# Substitutions in a minibinder against a CBS domain protein

The target is a CBS domain containing membrane protein from Actinoplanes sp.

Target sequence: MHVEEIMTRPVRTVHPAATVERAAHTMATHDVTALPVVDATGTLVGMVSECDVLQHQLPATPTAPSRPATVAEIMSPFPITARPATDIAVVADTMLEGDVRSMPVVDRGTVVGIVSRRDVLRTLL

Starting binder sequence: MKKVQEHTVRIRDRREFRRLFFSLVDYLEENLGVDNVSLEELLKIFSKEIDLDEEYDIKITLYEEEKIVIFEFKPRSPENPDKKKRIEISFR

In silico complex, binder last:
Amino acid sequence: MHVEEIMTRPVRTVHPAATVERAAHTMATHDVTALPVVDATGTLVGMVSECDVLQHQLPATPTAPSRPATVAEIMSPFPITARPATDIAVVADTMLEGDVRSMPVVDRGTVVGIVSRRDVLRTLL
Amino acid sequence: MKKVQEHTVRIRDRREFRRLFFSLVDYLEENLGVDNVSLEELLKIFSKEIDLDEEYDIKITLYEEEKIVIFEFKPRSPENPDKKKRIEISFR
């Protein structure tokens, strides 16, 4: 079974210069827990998750920021990806070994979907 | 033009360090043709210089053609605000 058979699409992305608040709004509006971070050239540059947003918003009060934080400042760089034809067993192994909850699916440099641990678990039912 | 990536990340503990280094190793192998990189050896190298259980802001600079990664650690602990560390690793 290939990841393209189970992945979520369409995939919503966010620009690295977007505010953390905008990323959170996008996640809530589209009922997703992570967003691929894609720059103006179409390059996948990271992943931002619900956990990243919450960890940013929950510290004991540091000095108030002078400006809103950006996605680039909280995202995970070097995103681990899958291809459409990647076997879901390989995806599952990668998620466990890399401690990642979601992986963008990239086809020829374009983000075409996202796969989550839940998507993989659903195949076991 | 040289391809250079710069990132700043907050890393809170050893688990988050391991995740970051796993992702970096995967990137190096998949995109730059680097092989035989041991995640456990990387963690050993860094543990000699920094406390992996402490919280840091880390600036990461990757020079893709040279296969050099520079890590600049800034502790977030108020007890050690001036204990910056710089580690450079070549993967050539």

Every structure and effect described here is a computed prediction, and none has been confirmed by experiment.

## Trial 1

Does changing arginine 19 to histidine make a poorer predicted binder than the starting design?

Yes, a poorer one. Arg19, in the binder's first helix, forms a salt bridge with the target's Asp99 and a hydrogen bond to its backbone. Histidine instead bonds to the backbone of target Gly98 and rests against Val100. Shorter and mostly uncharged, it probably cannot make up for the lost charge pair. The starting sequence remains the working design.

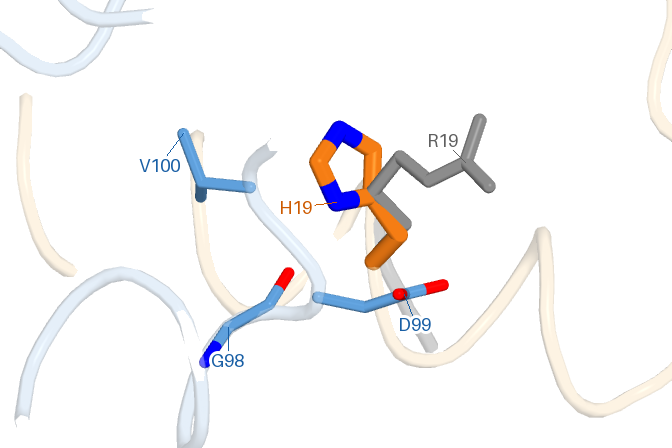
Arginine 19 to histidine, with the old side chain in gray, the new one in orange, and target Gly98, Asp99 and Val100 in blue. Throughout, dashed lines are the polar contacts of just the one model drawn; the text counts only contacts that most of the models share.

## Trial 2

Is predicted binding lower or higher after changing methionine 1 to glycine and phenylalanine 73 to proline?

Higher, and both substitutions enter the working design. Neither position 1, at the binder's tip, nor position 73, in its third strand, holds a lasting contact with the target before or after. Elsewhere, binder Arg19 loses its hydrogen bond to the backbone of target Asp99. The contacts do not explain the gain, and neither substitution can be credited alone.

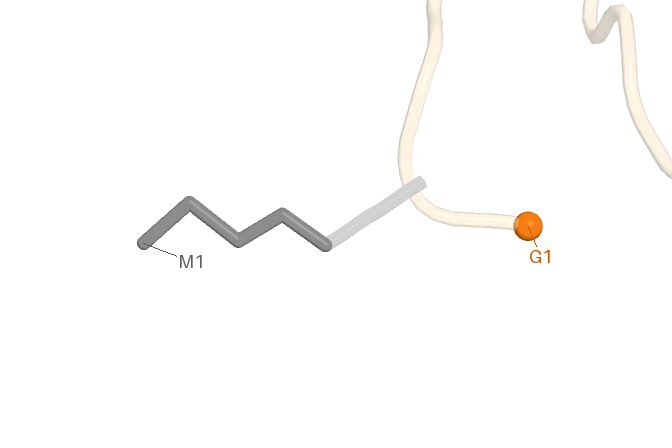
Methionine 1 to glycine, with the old binder laid onto the new pose and no target residue near enough to draw.

## Trial 3

Does arginine 19 to aspartate give better predicted affinity than the working design has?

No, poorer affinity. The salt bridge with target Asp99 gives way to two negative charges close together, which likely repel each other.

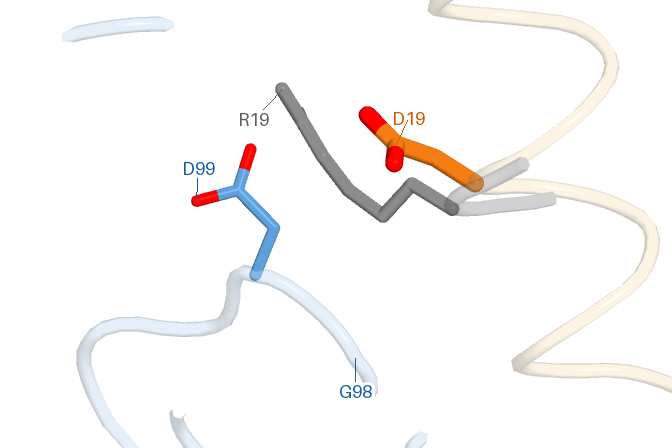
Arginine 19 to aspartate, beside target Gly98 and Asp99.

## Trial 4

Imagine a binder that differs from the working design only by aspartate 26 to tryptophan. How would its affinity compare?

Its predicted affinity is higher, and Trp26 is carried forward. In the binder's first helix, Asp26 lies against target Ile80. Tryptophan keeps that contact and also reaches target Thr81. Its broad ring is plausibly a better partner for a nonpolar isoleucine than a small, charged carboxylate is.

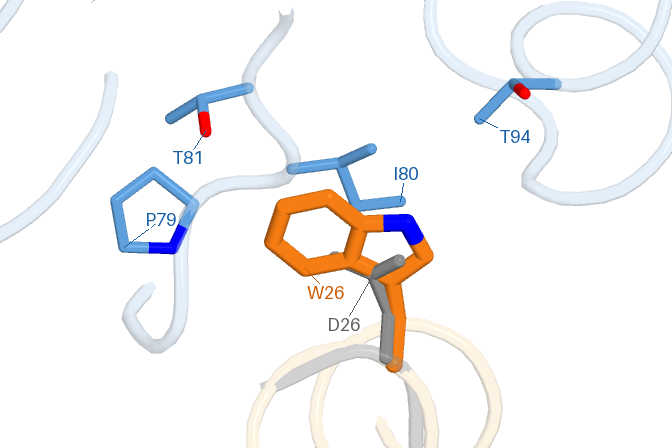
Aspartate 26 to tryptophan, with target Pro79, Ile80, Thr81 and Thr94.

## Trial 5

Is the binder improved by phenylalanine 21 to leucine together with arginine 92 to alanine?

It appears not; predicted binding hardly changes, and the pair is not kept. Binder position 21, in the first helix, and position 92, at the chain's end, have no stable hold on the target in either version.

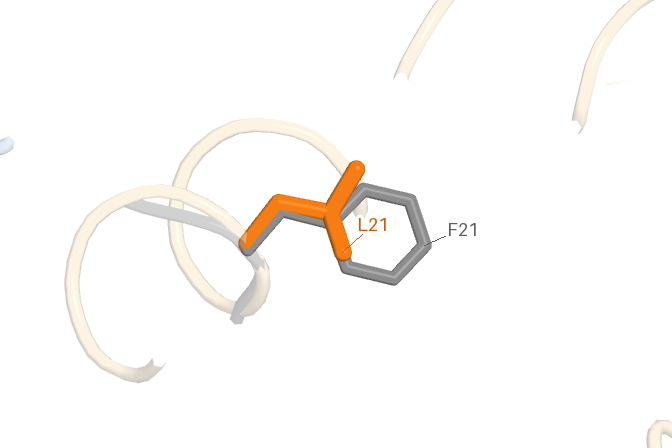
Phenylalanine 21 to leucine, with no target residue close enough to show.

## Trial 6

What verdict would you give arginine 19 to tyrosine?

Unfavourable; predicted binding goes down. Binder Arg19 both leans on target Asp99 and pairs with its charge, whereas tyrosine only grazes target Ser76, Gly98, Asp99 and Val100. A large neutral ring seems a poor exchange for the salt bridge.

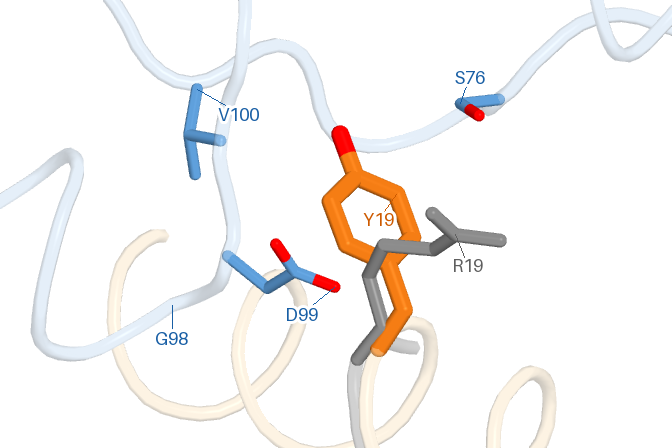
Arginine 19 to tyrosine, among target Ser76, Gly98, Asp99 and Val100.

## Trial 7

Is the proline 75 to asparagine variant a poorer binder than the working design?

No, it is predicted to be about equivalent. This site in the binder's third strand makes no persistent contact with the target as either residue, which may be why it tolerates the swap. Pro75 stays.

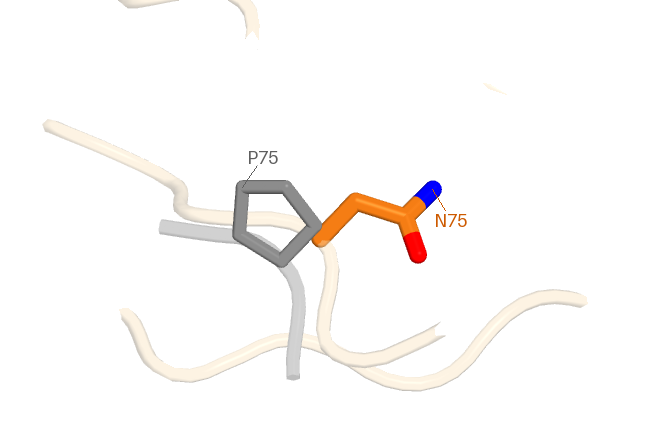
Proline 75 to asparagine, with no target residue within drawing range.

## Trial 8

Is modelled binding lower or higher after histidine 7 to leucine?

Much lower. His7, in the binder's first strand, sits against target Pro77 and Phe78. Leucine keeps only the proline contact. A flat histidine ring may fit against the phenylalanine in a way that a branched aliphatic side chain cannot.

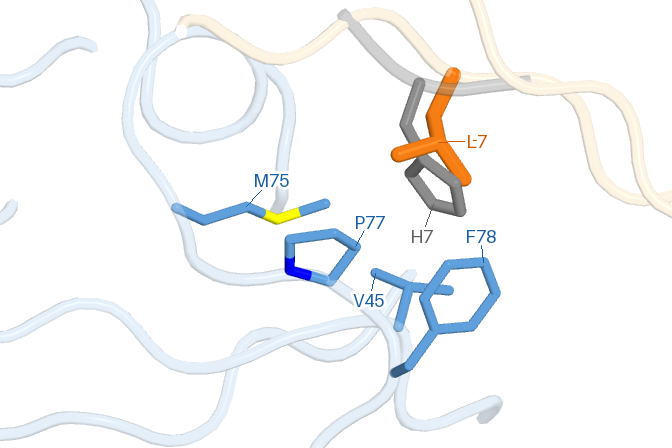
Histidine 7 to leucine, with target Val45, Met75, Pro77 and Phe78.

## Trial 9

Does arginine 19 to leucine give the binder better affinity?

No, predicted affinity is poorer. Leucine still touches target Asp99 but cannot form a salt bridge. Taken with histidine, aspartate and tyrosine at this position, it suggests that arginine's positive charge matters more than simply filling the space.

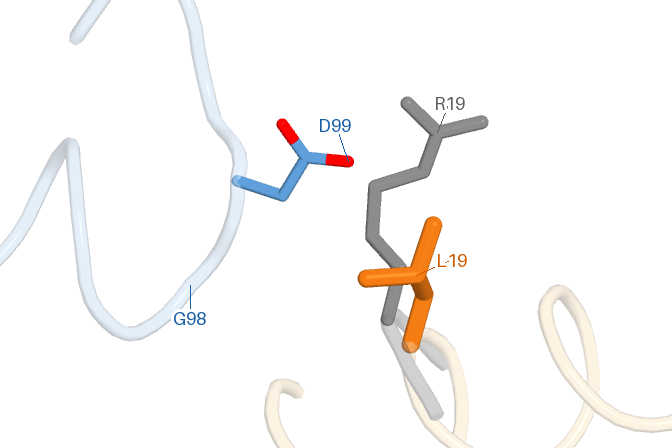
Arginine 19 to leucine, next to target Gly98 and Asp99.

## Trial 10

Suppose the only change is glutamate 16 to leucine. How would affinity compare with that of the working design?

It is predicted to be lower. Glu16, in the binder's first helix, just brushes target Gln55, and leucine makes fuller contact. Binder Arg10 also gains a hydrogen bond to target His56 and a backbone-to-backbone one with Glu73. However, binder Arg19 leaves target Asp99 for a salt bridge with Asp52. The new contacts apparently do not repay the loss of that original pairing.

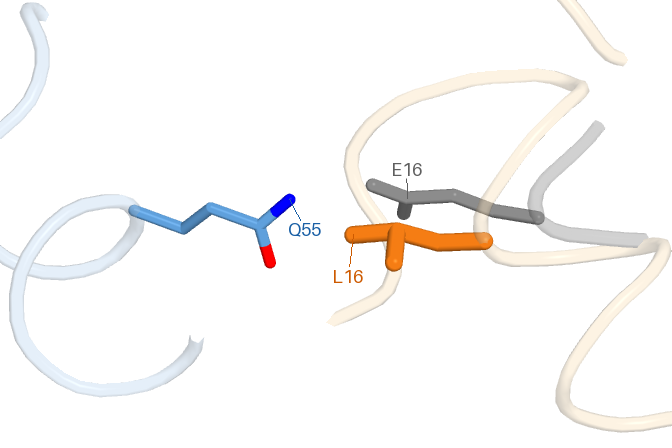
Glutamate 16 to leucine, beside target Gln55.

## Trial 11

Do arginine 14 to tyrosine and phenylalanine 17 to isoleucine improve the binder?

It appears not; computed binding is about the same, and neither is adopted. Both sites lie in the binder's first helix without consistently engaging the target. Binder Arg18 gains a hydrogen bond to the backbone of target Glu97, to no evident benefit.

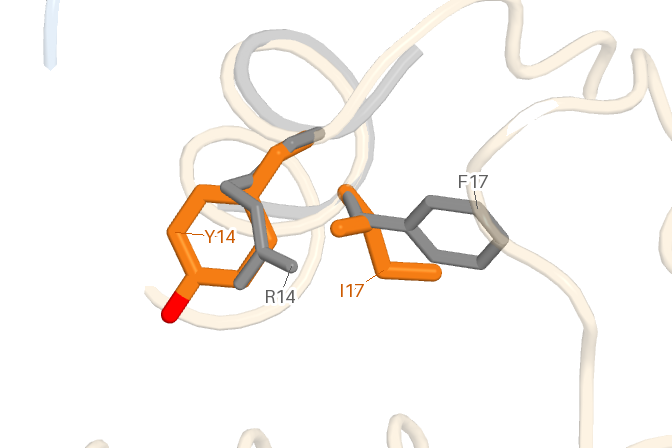
Arginine 14 to tyrosine and phenylalanine 17 to isoleucine, with no target residue near enough to appear.

## Trial 12

What is the verdict on histidine 7 to valine?

Unfavourable; modelled binding falls. Like leucine, valine keeps the contact with target Pro77 and loses the one with Phe78. Two aliphatic replacements now suggest that a nonpolar side chain is not enough here, and that histidine's contact with the target ring counts.

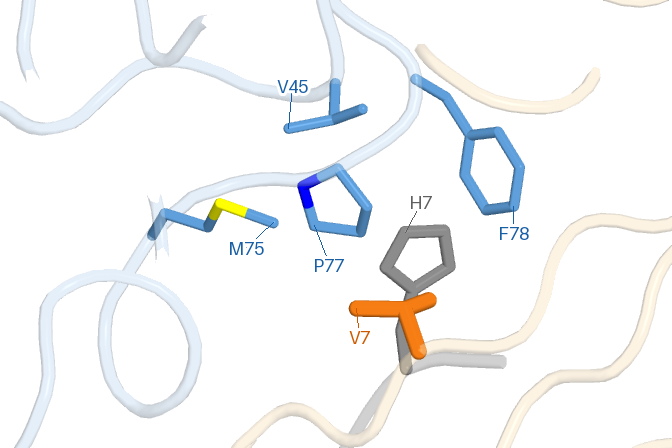
Histidine 7 to valine, with target Val45, Met75, Pro77 and Phe78.

## Trial 13

Is a variant with tyrosine 63 to aspartate and isoleucine 68 to valine a poorer binder?

No, the prediction is for an equivalent binder, so the working design stands. These positions in the binder's second and third strands have no regular partner on the target, before or after.

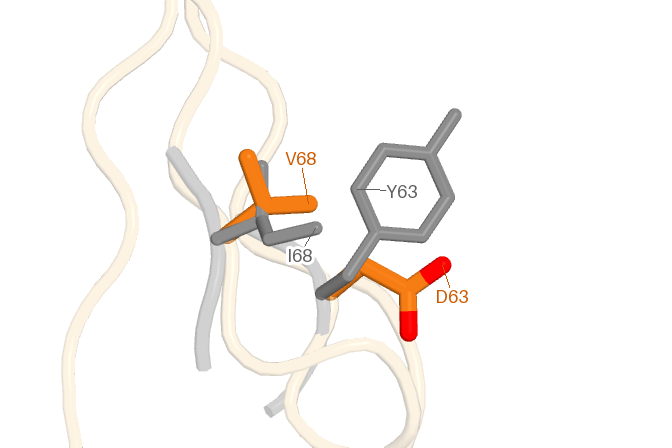
Tyrosine 63 to aspartate and isoleucine 68 to valine, with no target residue close enough to draw.

## Trial 14

Is predicted binding lower or higher after glutamine 5 to tyrosine and serine 23 to threonine?

Far lower. In the binder's first strand, Gln5 only skims target Phe78, while tyrosine lies against both Phe78 and Val45. In the first helix, threonine keeps serine's contact with target Ile80 and adds Phe78.

The surroundings shift too. Binder His7 leaves target Pro77 and Phe78 for Met75, and binder Arg19 loses its close packing with target Asp99. Binder Leu20 gains contact with target Pro77, and binder Arg10 a backbone hydrogen bond with target Glu73. Added bulk around Phe78 may displace His7, though the two substitutions cannot be judged separately.

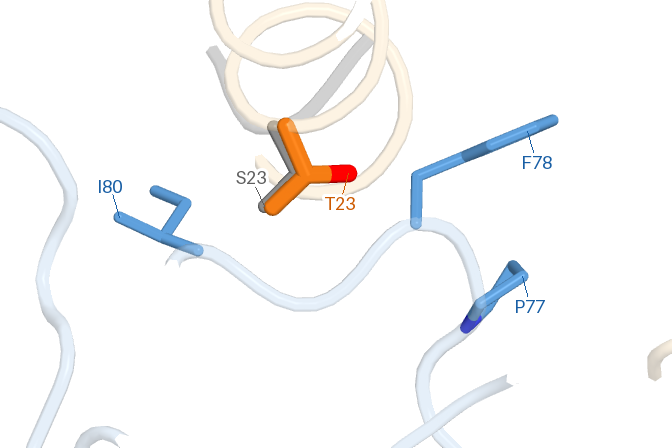
Serine 23 to threonine, with target Pro77, Phe78 and Ile80.

## Trial 15

Do arginine 12 to glutamate and phenylalanine 22 to leucine give better affinity than the working design has?

No, predicted affinity is much poorer. Arg12, in a binder loop, lies along target Gln55 and hydrogen bonds to it; glutamate does neither. Phe22, in the binder's first helix, spans target Ile80, Glu97 and Gly98, while the smaller leucine reaches only Gly98. Binder Arg19 also stops packing against target Asp99. Either substitution, or both, could account for the drop.

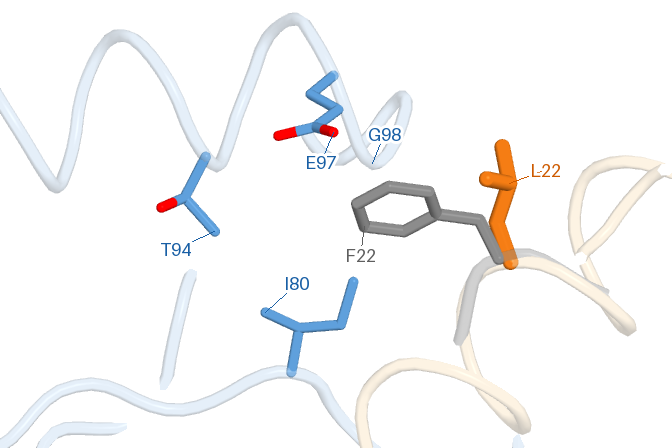
Phenylalanine 22 to leucine, with target Ile80, Thr94, Glu97 and Gly98.

## Trial 16

Imagine the working design with just leucine 24 changed to alanine. How would its affinity compare?

Lower affinity is expected. From the binder's first helix, both residues touch target Phe78. Alanine offers the ring much less nonpolar surface, so the contact probably survives in a weaker form.

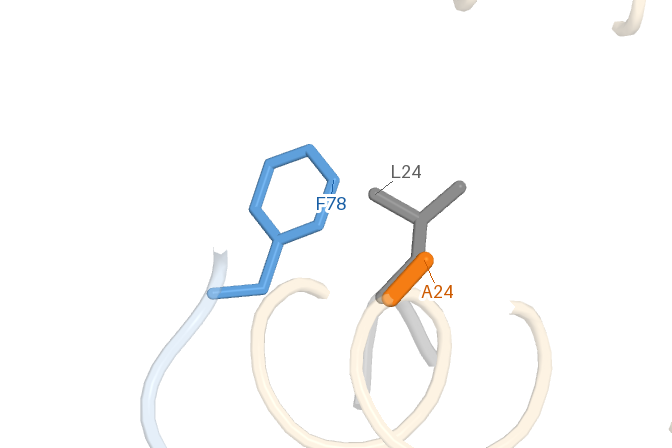
Leucine 24 to alanine, beside target Phe78.

## Trial 17

Is the binder improved by glutamine 5 to leucine with arginine 15 to histidine?

It appears not; predicted binding worsens sharply. Binder position 5 loses its faint touch on target Phe78. At position 15, in the first helix, a salt bridge with target Asp99 becomes a hydrogen bond, while binder His7 picks up contact with target Val45. The lost charge pair is a plausible cause, but this trial does not isolate it.

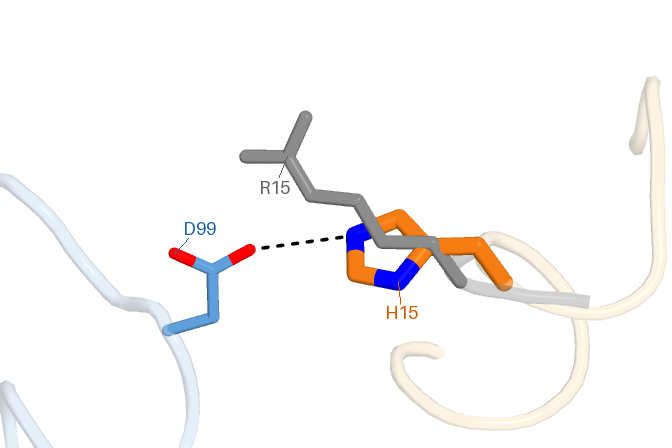
Arginine 15 to histidine, next to target Asp99.

## Trial 18

What verdict would you give arginine 15 to glutamate combined with phenylalanine 22 to leucine?

Unfavourable; computed binding goes down. Glutamate places a negative charge near target Asp99, where arginine forms a salt bridge. Binder Leu22 again keeps target Gly98 but misses Ile80 and Glu97, and binder Ser23 loses Ile80 as well. Repulsion and thinner packing may both contribute.

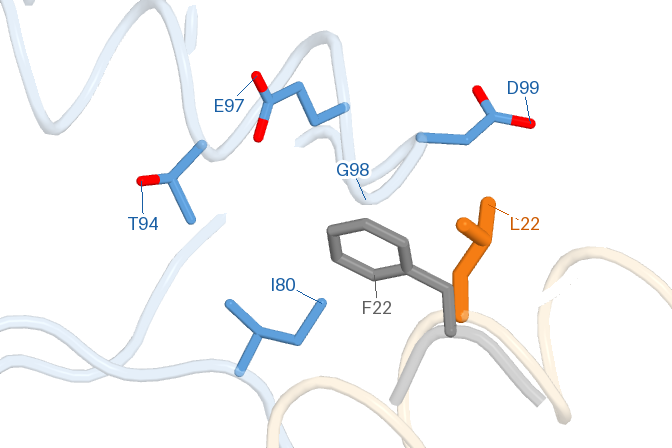
Phenylalanine 22 to leucine, with target Ile80, Thr94, Glu97, Gly98 and Asp99.

## Trial 19

Do leucine 20 to phenylalanine and phenylalanine 22 to leucine make a poorer binder than the working design?

Yes, a far poorer one in the prediction. Position 20, in the binder's first helix, contacts target Phe78 with either side chain, while Leu22 once more retains only target Gly98. New hydrogen bonds from binder Glu16 to target Gln55, and from binder Arg12 to that residue's backbone, do not compensate. Every variant with Leu22 fares worse, which hints that the ring at 22 matters, but that substitution is never tried alone.

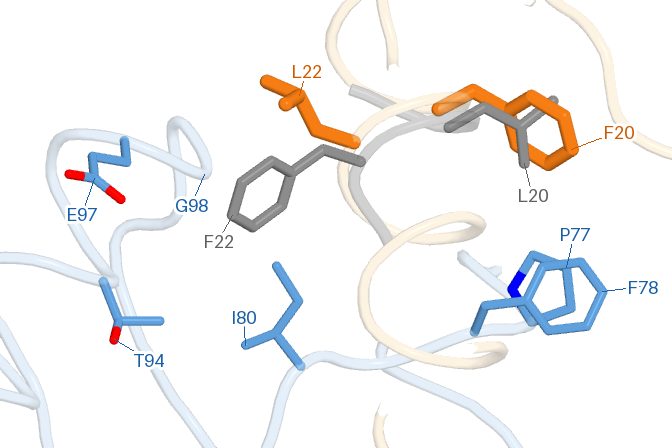
Leucine 20 to phenylalanine and phenylalanine 22 to leucine, with target Pro77, Phe78, Ile80, Thr94, Glu97 and Gly98.

## The final design

The best design is the one from trial 4, which carries methionine 1 to glycine, phenylalanine 73 to proline and aspartate 26 to tryptophan. It is predicted to bind far better than the starting design, and its interface is modelled with confidence.

Final binder sequence: GKKVQEHTVRIRDRREFRRLFFSLVWYLEENLGVDNVSLEELLKIFSKEIDLDEEYDIKITLYEEEKIVIFEPKPRSPENPDKKKRIEISFR

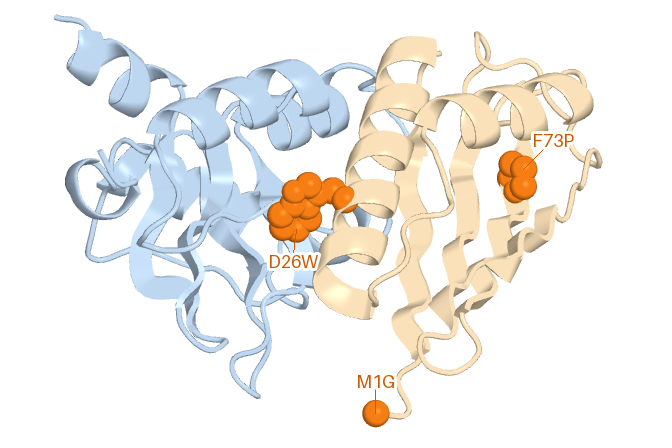
The whole final complex, with the target in pale blue, the binder in pale orange and the side chains that differ from the start as orange spheres.

## What does this target want from a binder?

The predictions favour a snug, largely nonpolar cover over the target's loop from Pro77 to Thr81. Binder His7, Leu20, Leu24, Tyr27 and Ile60 surround target Phe78, while binder His7 and Val9 meet Pro77. Histidine is preferred to leucine or valine at position 7, and leucine to alanine at 24. Target Ile80 is covered by binder Phe22, Ser23 and Trp26. The large aromatic at 26 is the only gain traced to a single substitution; support for a ring at 22 comes from paired changes.

They also favour long, positive side chains facing target Asp99. Binder Arg19 outperforms every replacement tried, and Arg15 probably helps in the same way. Binder Arg12, which hydrogen bonds to target Gln55, also looks worth keeping, though like Arg15 it is changed only alongside another residue.

The predictions argue against acidic residues near target Asp99, against trimming the side chains that cover Phe78 and Ile80, and against new contacts that come at the cost of moving binder His7 or Arg19 off their partners. Substitutions outside the interface are mostly neutral, apart from the unexplained gain of binder Gly1 with Pro73.